Interviewer: The target is the galactitol-specific IIB component of a phosphotransferase system from Gammaproteobacteria.

Target sequence: MKIMAVCGHGIGSSFMMEMNIKKALAKIGVDAEVGHTDLASVTPTDADVFVMAKDIAGSCTIDPDKIIVVKNIISVGEFEEKLTAYFNRA

Starting minibinder: SPKRAEVLIARGRRTLRKLGFKVPDDDVKVIKGPEFGEEPSEETIERIKNDPKLAKIFKNELKYHEENADSIEEFFKNN

Structure prediction before any mutation:
């Protein structure tokens, strides 16, 4: 399984998101490969799950069922909550 | 040396100027380093210029960094 953080364009958001995804996965006990990309480069086949801000989600063609929307990219607690909810629905 | 959040904000403002937006200058040096990632390529800049949705997303991301600079700096200190 691969999870990918999608950022706007190189301000550093994907690095912070990637770190928080890794911390959250370790805490909830899910094993996954984690990467990052930007909206200009992302394709639907890049990962199984995509984590992004709301405005990015509204501007891409990725299946909404594969998208996790976060508001506060520096809050590991939000990533834990959102990832837990995602994996529990399946 | 400037704080990491200030460097990221200065990079974002530099990119906005390349996109043709009028942005106030500041005197924060843009410092390169692996922890700051890469600035957008010229090809990426041209894509953003041609898509107003991408330009708006970039502006909103910069605004987030400006509004949360202290919290972002704290994130880097703890990680």
């Amino acid at each position: 399984m691969k999870i990918m953080a999608v950022c706007g364009h190189g301000i550093g958001s994907s690095f912070m998101m990637e770190m928080n995804i890794k911390k959250a996965l370790a805490k909830i006990g899910v094993d996954a490969e984690v990467g990052h990309t930007d909206l200009a480069s992302v394709t639907p086949t890049d990962a199984d799950v995509f984590v992004m801000a709301k405005d990015i989600a509204g501007s891409c063609t990725i299946d909404p069922d594969k998208i996790i929307v976060v508001k506060n990219i520096i809050s590991v607690g939000e990533f834990e909550e959102k990832l837990t909810a995602y994996f529990n629905r399946a | 040396s400037p704080k990491r959040a200030e460097v990221l904000i200065a990079r974002g403002r530099r990119t906005l100027r390349k996109l043709g937006f009028k942005v106030p200058d500041d005197d924060v040096k843009v410092i390169k380093g692996p922890e700051f990632g890469e600035e957008p390529s010229e090809e990426t800049i041209e894509r953003i210029k041609n898509d107003p949705k991408l330009a708006k997303i970039f502006k909103n991301e910069l605004k987030y960094h400006e509004e949360n600079a202290d919290s972002i700096e704290e994130f880097f200190k703890n990680n």

Designer: Every structure and outcome here is a computed prediction, with no experiment to confirm it.

Interviewer: Suppose the first trial introduces E38R, F75I and F76K into the binder. What happens to binding?

Designer: It probably weakens, and no reliable bound arrangement emerges. Binder Phe75 lies against the target's Met16, Met19 and Ile74, and Phe76 against its Phe15 and Met16. A smaller side chain and a charge plausibly suit that greasy patch poorly, though loop residue Glu38, which grazes target Gly10, changes too.

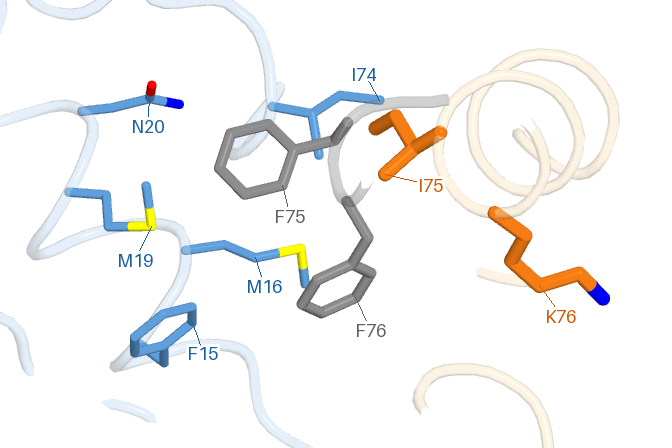
F75I and F76K overlaid on the earlier pose near target Phe15, Met16 and Met19, with old side chains gray, new ones orange and target residues blue. Dashes in these pictures mark polar contacts in a single prediction; a bond that most other predictions lack is treated as absent in the text.

Interviewer: Would I48L with F76L be an upgrade?

Designer: No, the prediction is more of a wash. Leu48, in the binder's second helix, meets target His9 as isoleucine does. Leu76 gives up target Phe15 but keeps Met16. Both swaps stay hydrophobic, which may be why they are tolerated.

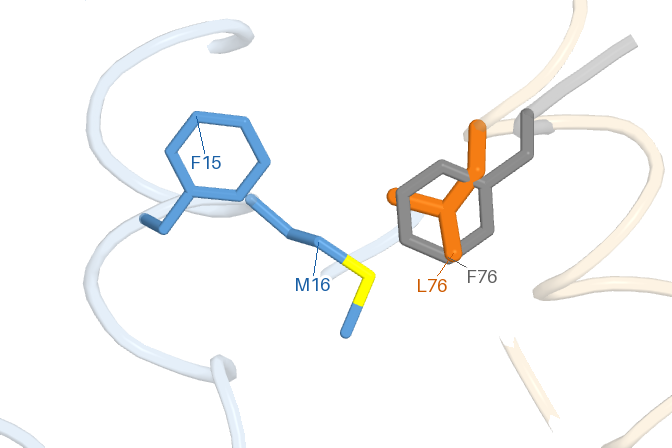
F76L beside target Phe15 and Met16.

Interviewer: Would you keep or drop a variant with F58Q, E61N and F75N?

Designer: Drop it; predicted binding suffers, and its placement becomes uncertain. In the binder's third helix, Phe58 covers target His9 and Ile11, while Glu61 hydrogen-bonds to target Ser13 and the backbone of Gly8 and His9. Shorter, neutral asparagine may not replace those bonds, but two aromatic rings also disappear.

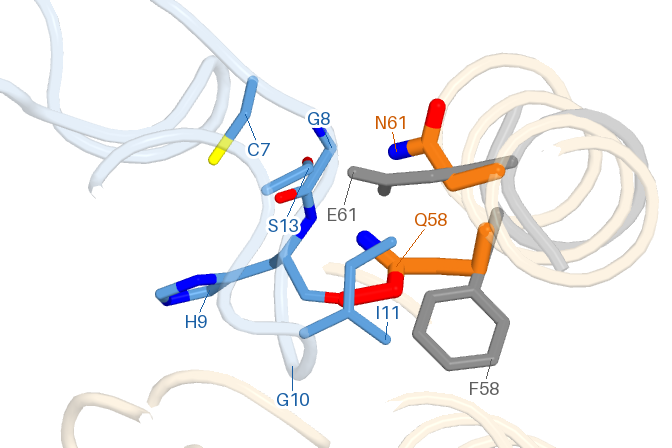
E61N and F58Q near target Gly8, His9, Ile11 and Ser13.

Interviewer: Is binding worse or better with F36S, E61I and L62F?

Designer: Worse, by prediction, with no dependable pose. Isoleucine cannot make Glu61's side-chain hydrogen bonds, a likely cost. Binder Leu62 rests on target Ile11, where phenylalanine could crowd things, and Phe36 has no regular target contact. Their effects cannot be separated.

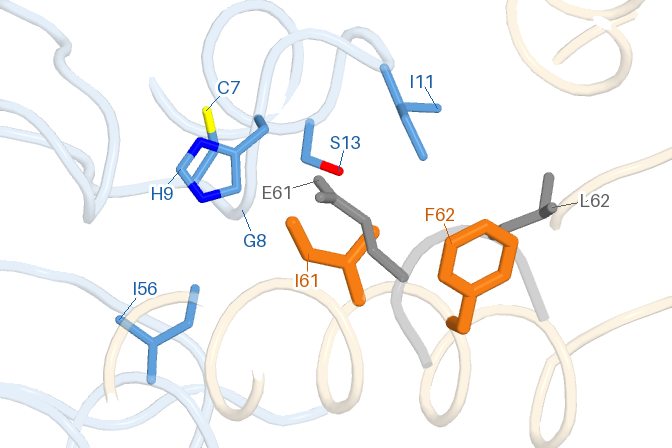
E61I and L62F overlaid on the earlier pose near target Gly8, His9, Ile11 and Ser13.

Interviewer: Suppose F58R, E61R and F75Y go in. What happens?

Designer: Binding likely weakens, again without a settled pose. Arginines bring bulk and positive charge to the target's Gly8 loop, where Glu61 accepts hydrogen bonds. Every replacement of Glu61 so far accompanies a loss, suggesting it matters, though it never changes alone. Tyr75 cannot be judged in this company.

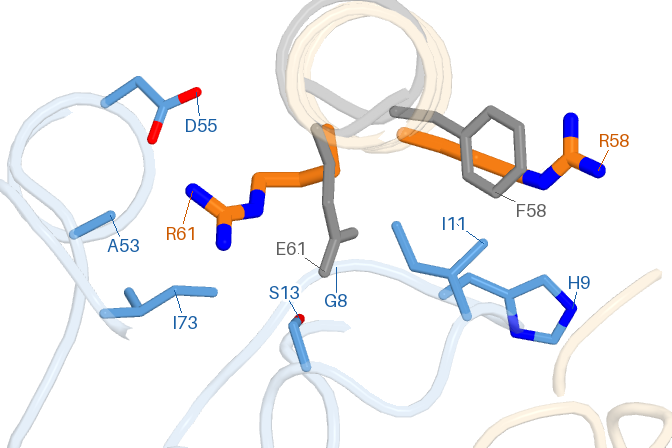
E61R and F58R near target Gly8, His9, Ile11 and Ser13.

Interviewer: Would swapping in I48N and N79D be an upgrade?

Designer: No, computed binding is about level. Asp79, at the binder's tip, turns a hydrogen bond with target Lys23 into a salt bridge and stays against Met19. Asn48 leaves target His9 and only brushes Ala40. Gain and loss may cancel, or both may be minor.

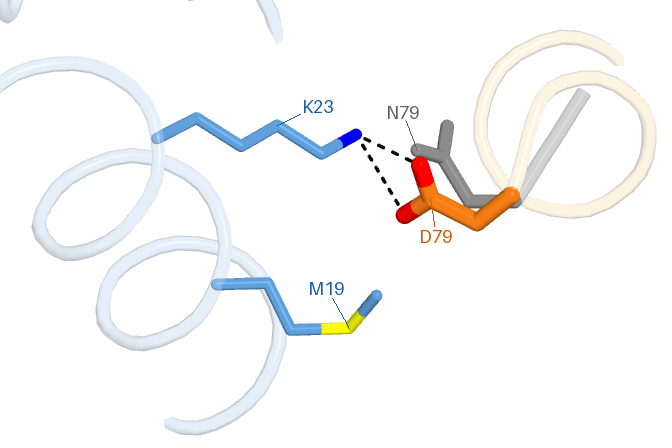
N79D beside target Met19 and Lys23.

Interviewer: Keep or drop Y64E with F75L?

Designer: Drop it; binding is expected to suffer, and the model cannot place it with confidence. Binder Tyr64 hydrogen-bonds to target Asn72 and leans on Ile73. Glutamate lacks its ring, and Leu75 offers the target's methionines less surface than phenylalanine. Either could contribute.

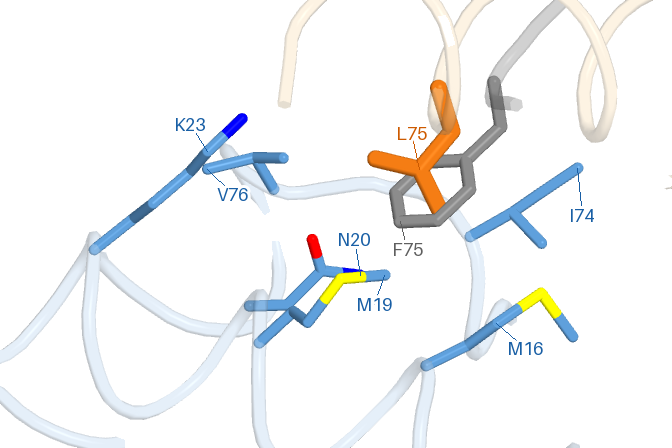
F75L near target Met16, Met19 and Ile74.

Interviewer: Is binding worse or better with Y64L, H65L and F75W?

Designer: Neither; the prediction is about unchanged. Binder position 64 loses target Asn72 and Ile73, and position 65 loses Ile11 and Met16. Trp75 keeps the phenylalanine's partners and adds packing and a hydrogen bond with target Asn20, which may offset those losses.

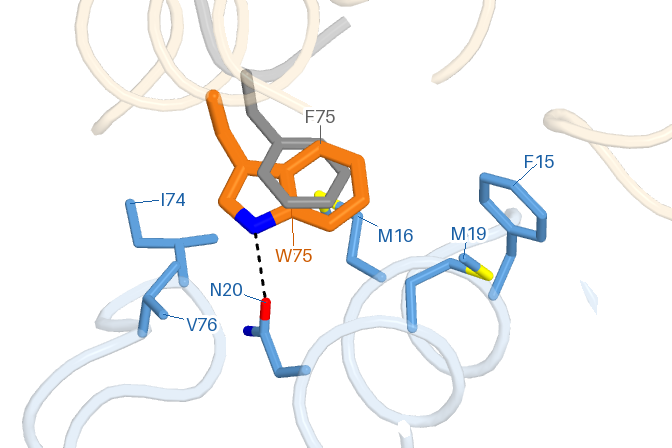
F75W among target Met16, Met19, Asn20 and Ile74.

Interviewer: Suppose D25K and F75W are introduced together. What then?

Designer: Binding likely improves, and this becomes the working design in place of the starting one. Trp75 spans target Phe15, Met16, Met19, Asn20 and Ile74, hydrogen-bonding to Asn20. Its broad ring and NH group seem suited to a greasy patch with a polar rim. Binder loop position 25 has no steady target contact either way, but an indirect effect remains possible.

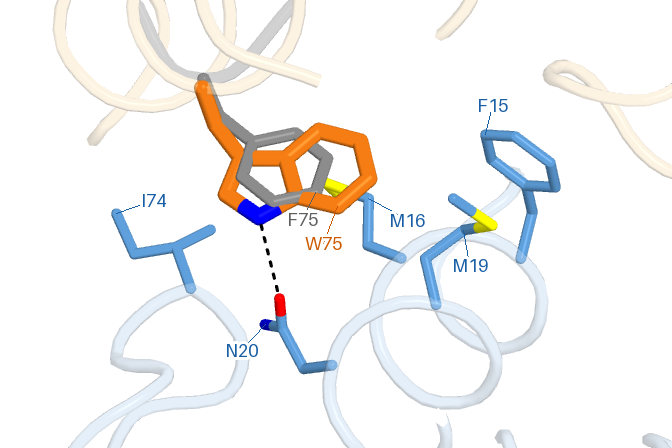
F75W among target Phe15, Met16, Met19, Asn20 and Ile74.

Interviewer: Would adding E35P, K53Q and L54M be an upgrade?

Designer: No, a predicted wash. Gln53 hydrogen-bonds to target Ser59, which lysine only skims, and Pro35 meets target Phe15 as glutamate does. Met54 keeps target Ala40 but loses Leu39. Binder Thr44 and Phe76 also slip off target His9 and Phe15, respectively, perhaps offsetting the new bond.

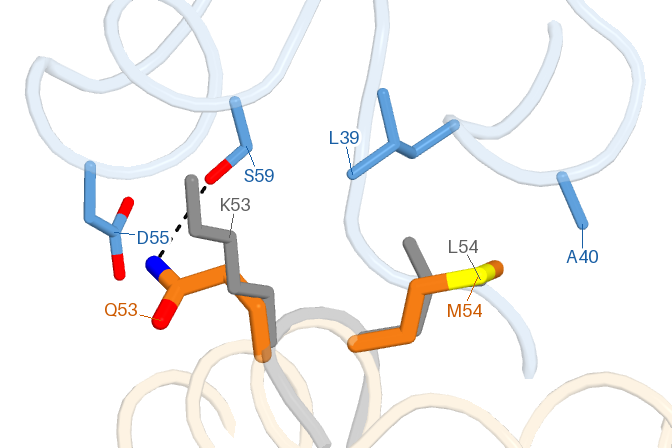
L54M and K53Q near target Leu39, Ala40 and Ser59.

Interviewer: Keep or drop L8M, K53Q and I72V?

Designer: Either way; computed binding hardly shifts, so the working design stays. In the binder's first helix, Met8 reaches beyond leucine's partner, target Ile11, to Gly12 and Met16. Val72 still touches target Met16, Gln53 bonds to target Ser59, and binder Asn60 gains a bond to target Asp55. The added contacts bring no clear benefit.

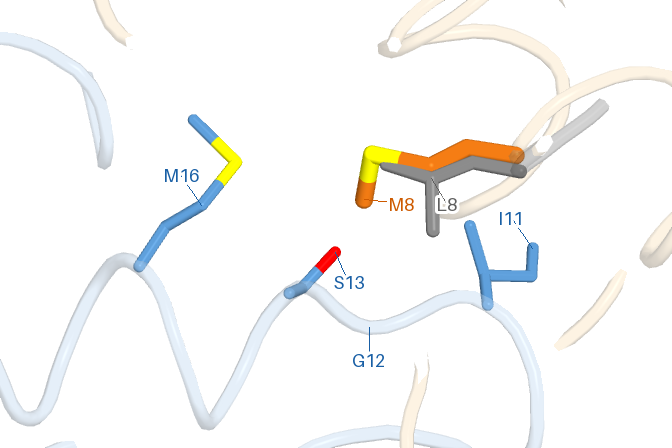
L8M beside target Ile11, Gly12 and Met16.

Interviewer: Is binding worse or better with R47H and W75L?

Designer: Far worse in the prediction, with no credible pose. Binder Arg47 hydrogen-bonds to the backbone of target Ala40, a reach histidine may lack. Leucine has neither Trp75's breadth nor a group to bond with target Asn20. Both losses could matter.

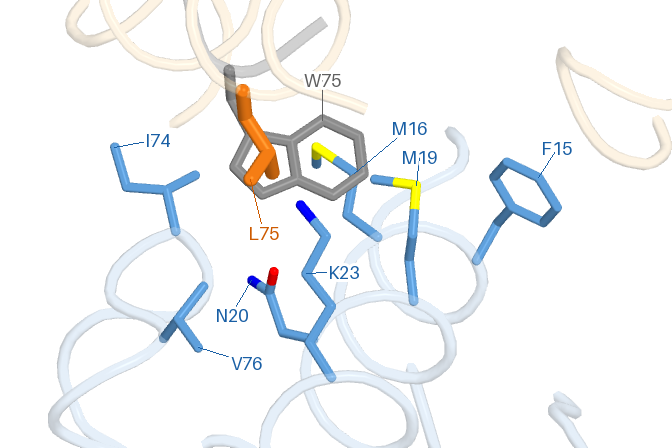
W75L near target Met16, Met19, Asn20 and Ile74.

Interviewer: Suppose the binder takes G12W, E35W and W75M. What happens?

Designer: Binding probably weakens sharply, and the pose is again unresolved. Binder Gly12 sits just by target Ile11, and Glu35 against target Phe15, so tryptophans might crowd both sites. Methionine also removes the ring at 75, suggesting that greasiness alone is insufficient there, though the swaps are confounded.

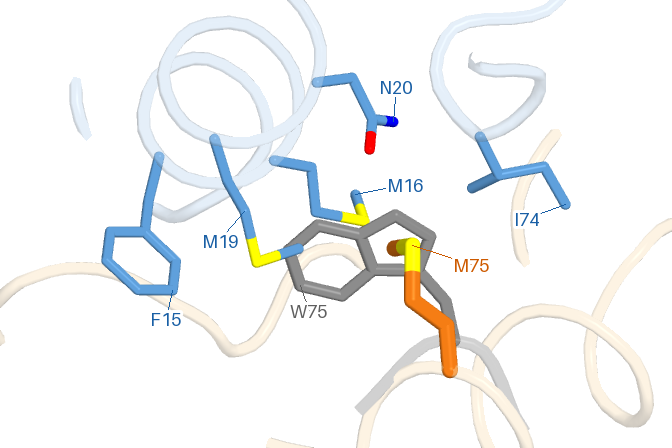
W75M near target Phe15, Met16, Met19 and Asn20.

Interviewer: Would L8M, I72V and N79Q be an upgrade?

Designer: Yes, a predicted upgrade, and all three enter the working design. Flexible Met8 again spreads across target Ile11, Gly12 and Met16, Val72 holds Met16, and the binder's Asn60 bonds to target Asp55. Gln79 keeps asparagine's bond to target Lys23. The similar trial with K53Q instead of N79Q comes out level, and the contacts don't explain the difference.

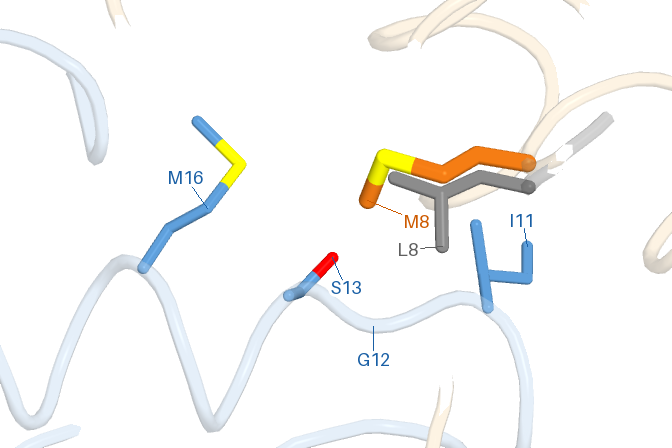
L8M against target Ile11, Gly12 and Met16.

Interviewer: Keep or drop K53Q, L54M and F58H?

Designer: Keep them; modelled binding improves, so they carry forward. Where Phe58 touches target Ile11, His58 settles against Gly8 and His9 and hydrogen-bonds to the His9 backbone. A small polar ring plausibly suits that loop. Gln53 bonds to target Ser59 and Met54 adds Ala40 to Leu39, while binder Leu62 loses target Ile11. Histidine is the newcomer, but this trial doesn't isolate it.

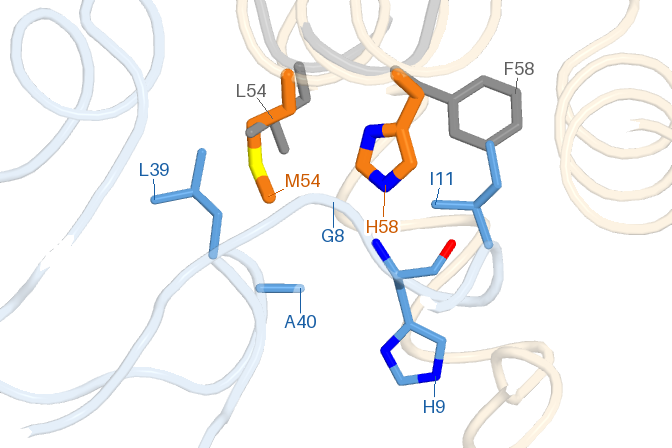
F58H and L54M near target Gly8, His9, Leu39 and Ala40.

Interviewer: Is binding worse or better with E35P and A55L?

Designer: Better, as computed, and both join the working design. Pro35 retains target Phe15, and third-helix position 55 makes no steady target contact before or after. Binder Pro40 gains target Gly10 and His58 gains Ile11, while Met54 loses Leu39 and Ala40. Proline may stiffen its loop, but the contacts give no clear explanation.

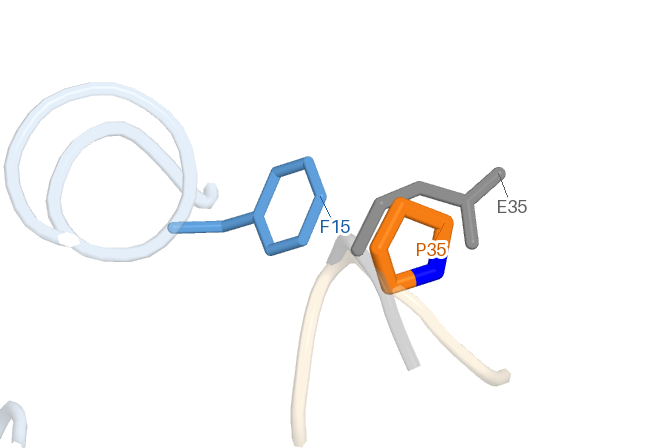
E35P beside target Phe15.

Interviewer: Suppose N60E and F76L are introduced. What happens?

Designer: Binding probably weakens, so neither is kept. Asn60's hydrogen bond to target Asp55 gives way to two negative charges close together. Leu76 also loses target Phe15 and Met16. F76L is tolerated earlier, which points toward repulsion, but there it still touches Met16, so both swaps may contribute.

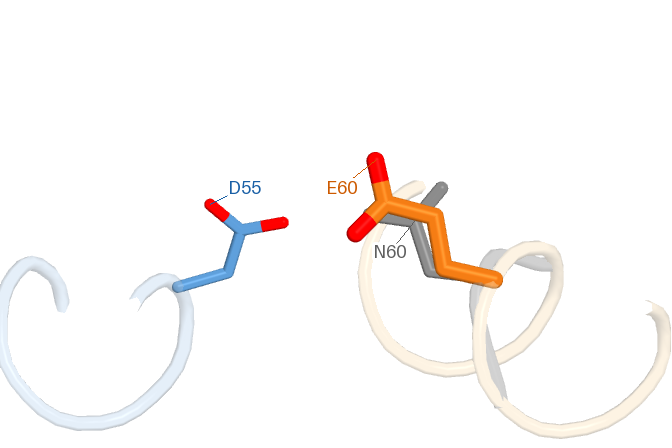
N60E beside target Asp55.

Interviewer: Which design comes out best overall?

Designer: The working design, carrying L8M, D25K, E35P, K53Q, L54M, A55L, F58H, I72V, F75W and N79Q. It is predicted to bind far better than the start, with a confidently modelled interface.

Final sequence: SPKRAEVMIARGRRTLRKLGFKVPKDDVKVIKGPPFGEEPSEETIERIKNDPQMLKIHKNELKYHEENADSVEEWFKNQ

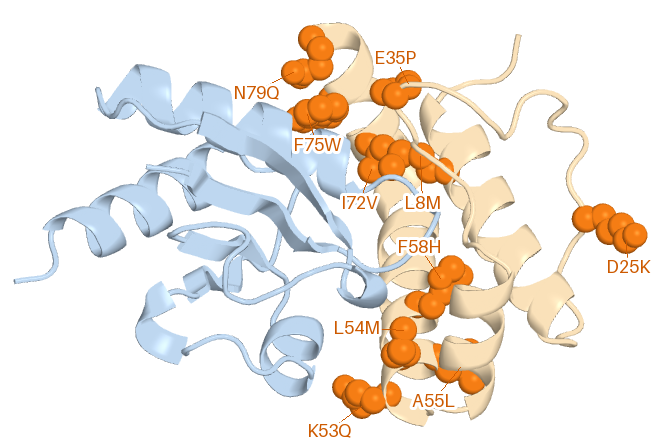
The whole final complex, with the target pale blue, the binder pale orange and side chains that differ from the start as orange spheres.

Interviewer: What does this target want from a binder?

Designer: The predictions favor hydrophobic cover for the target's Ile11, Phe15, Met16 and Met19, supplied by binder Met8, Pro35, Val72, Phe76 and especially Trp75, which also bonds to target Asn20. At the target's Gly8 to Ser13 stretch, they favor hydrogen-bonding side chains: binder Glu61, with His58 and His65. Around the edges, binder Arg47, Gln53, Asn60, Tyr64 and Gln79 bond to target Ala40, Ser59, Asp55, Asn72 and Lys23, respectively.

They disfavor smaller side chains at binder position 75, replacing Glu61, lysine at 76 and a negative charge facing target Asp55. Because the swaps always come in groups, each of those warnings is an inference.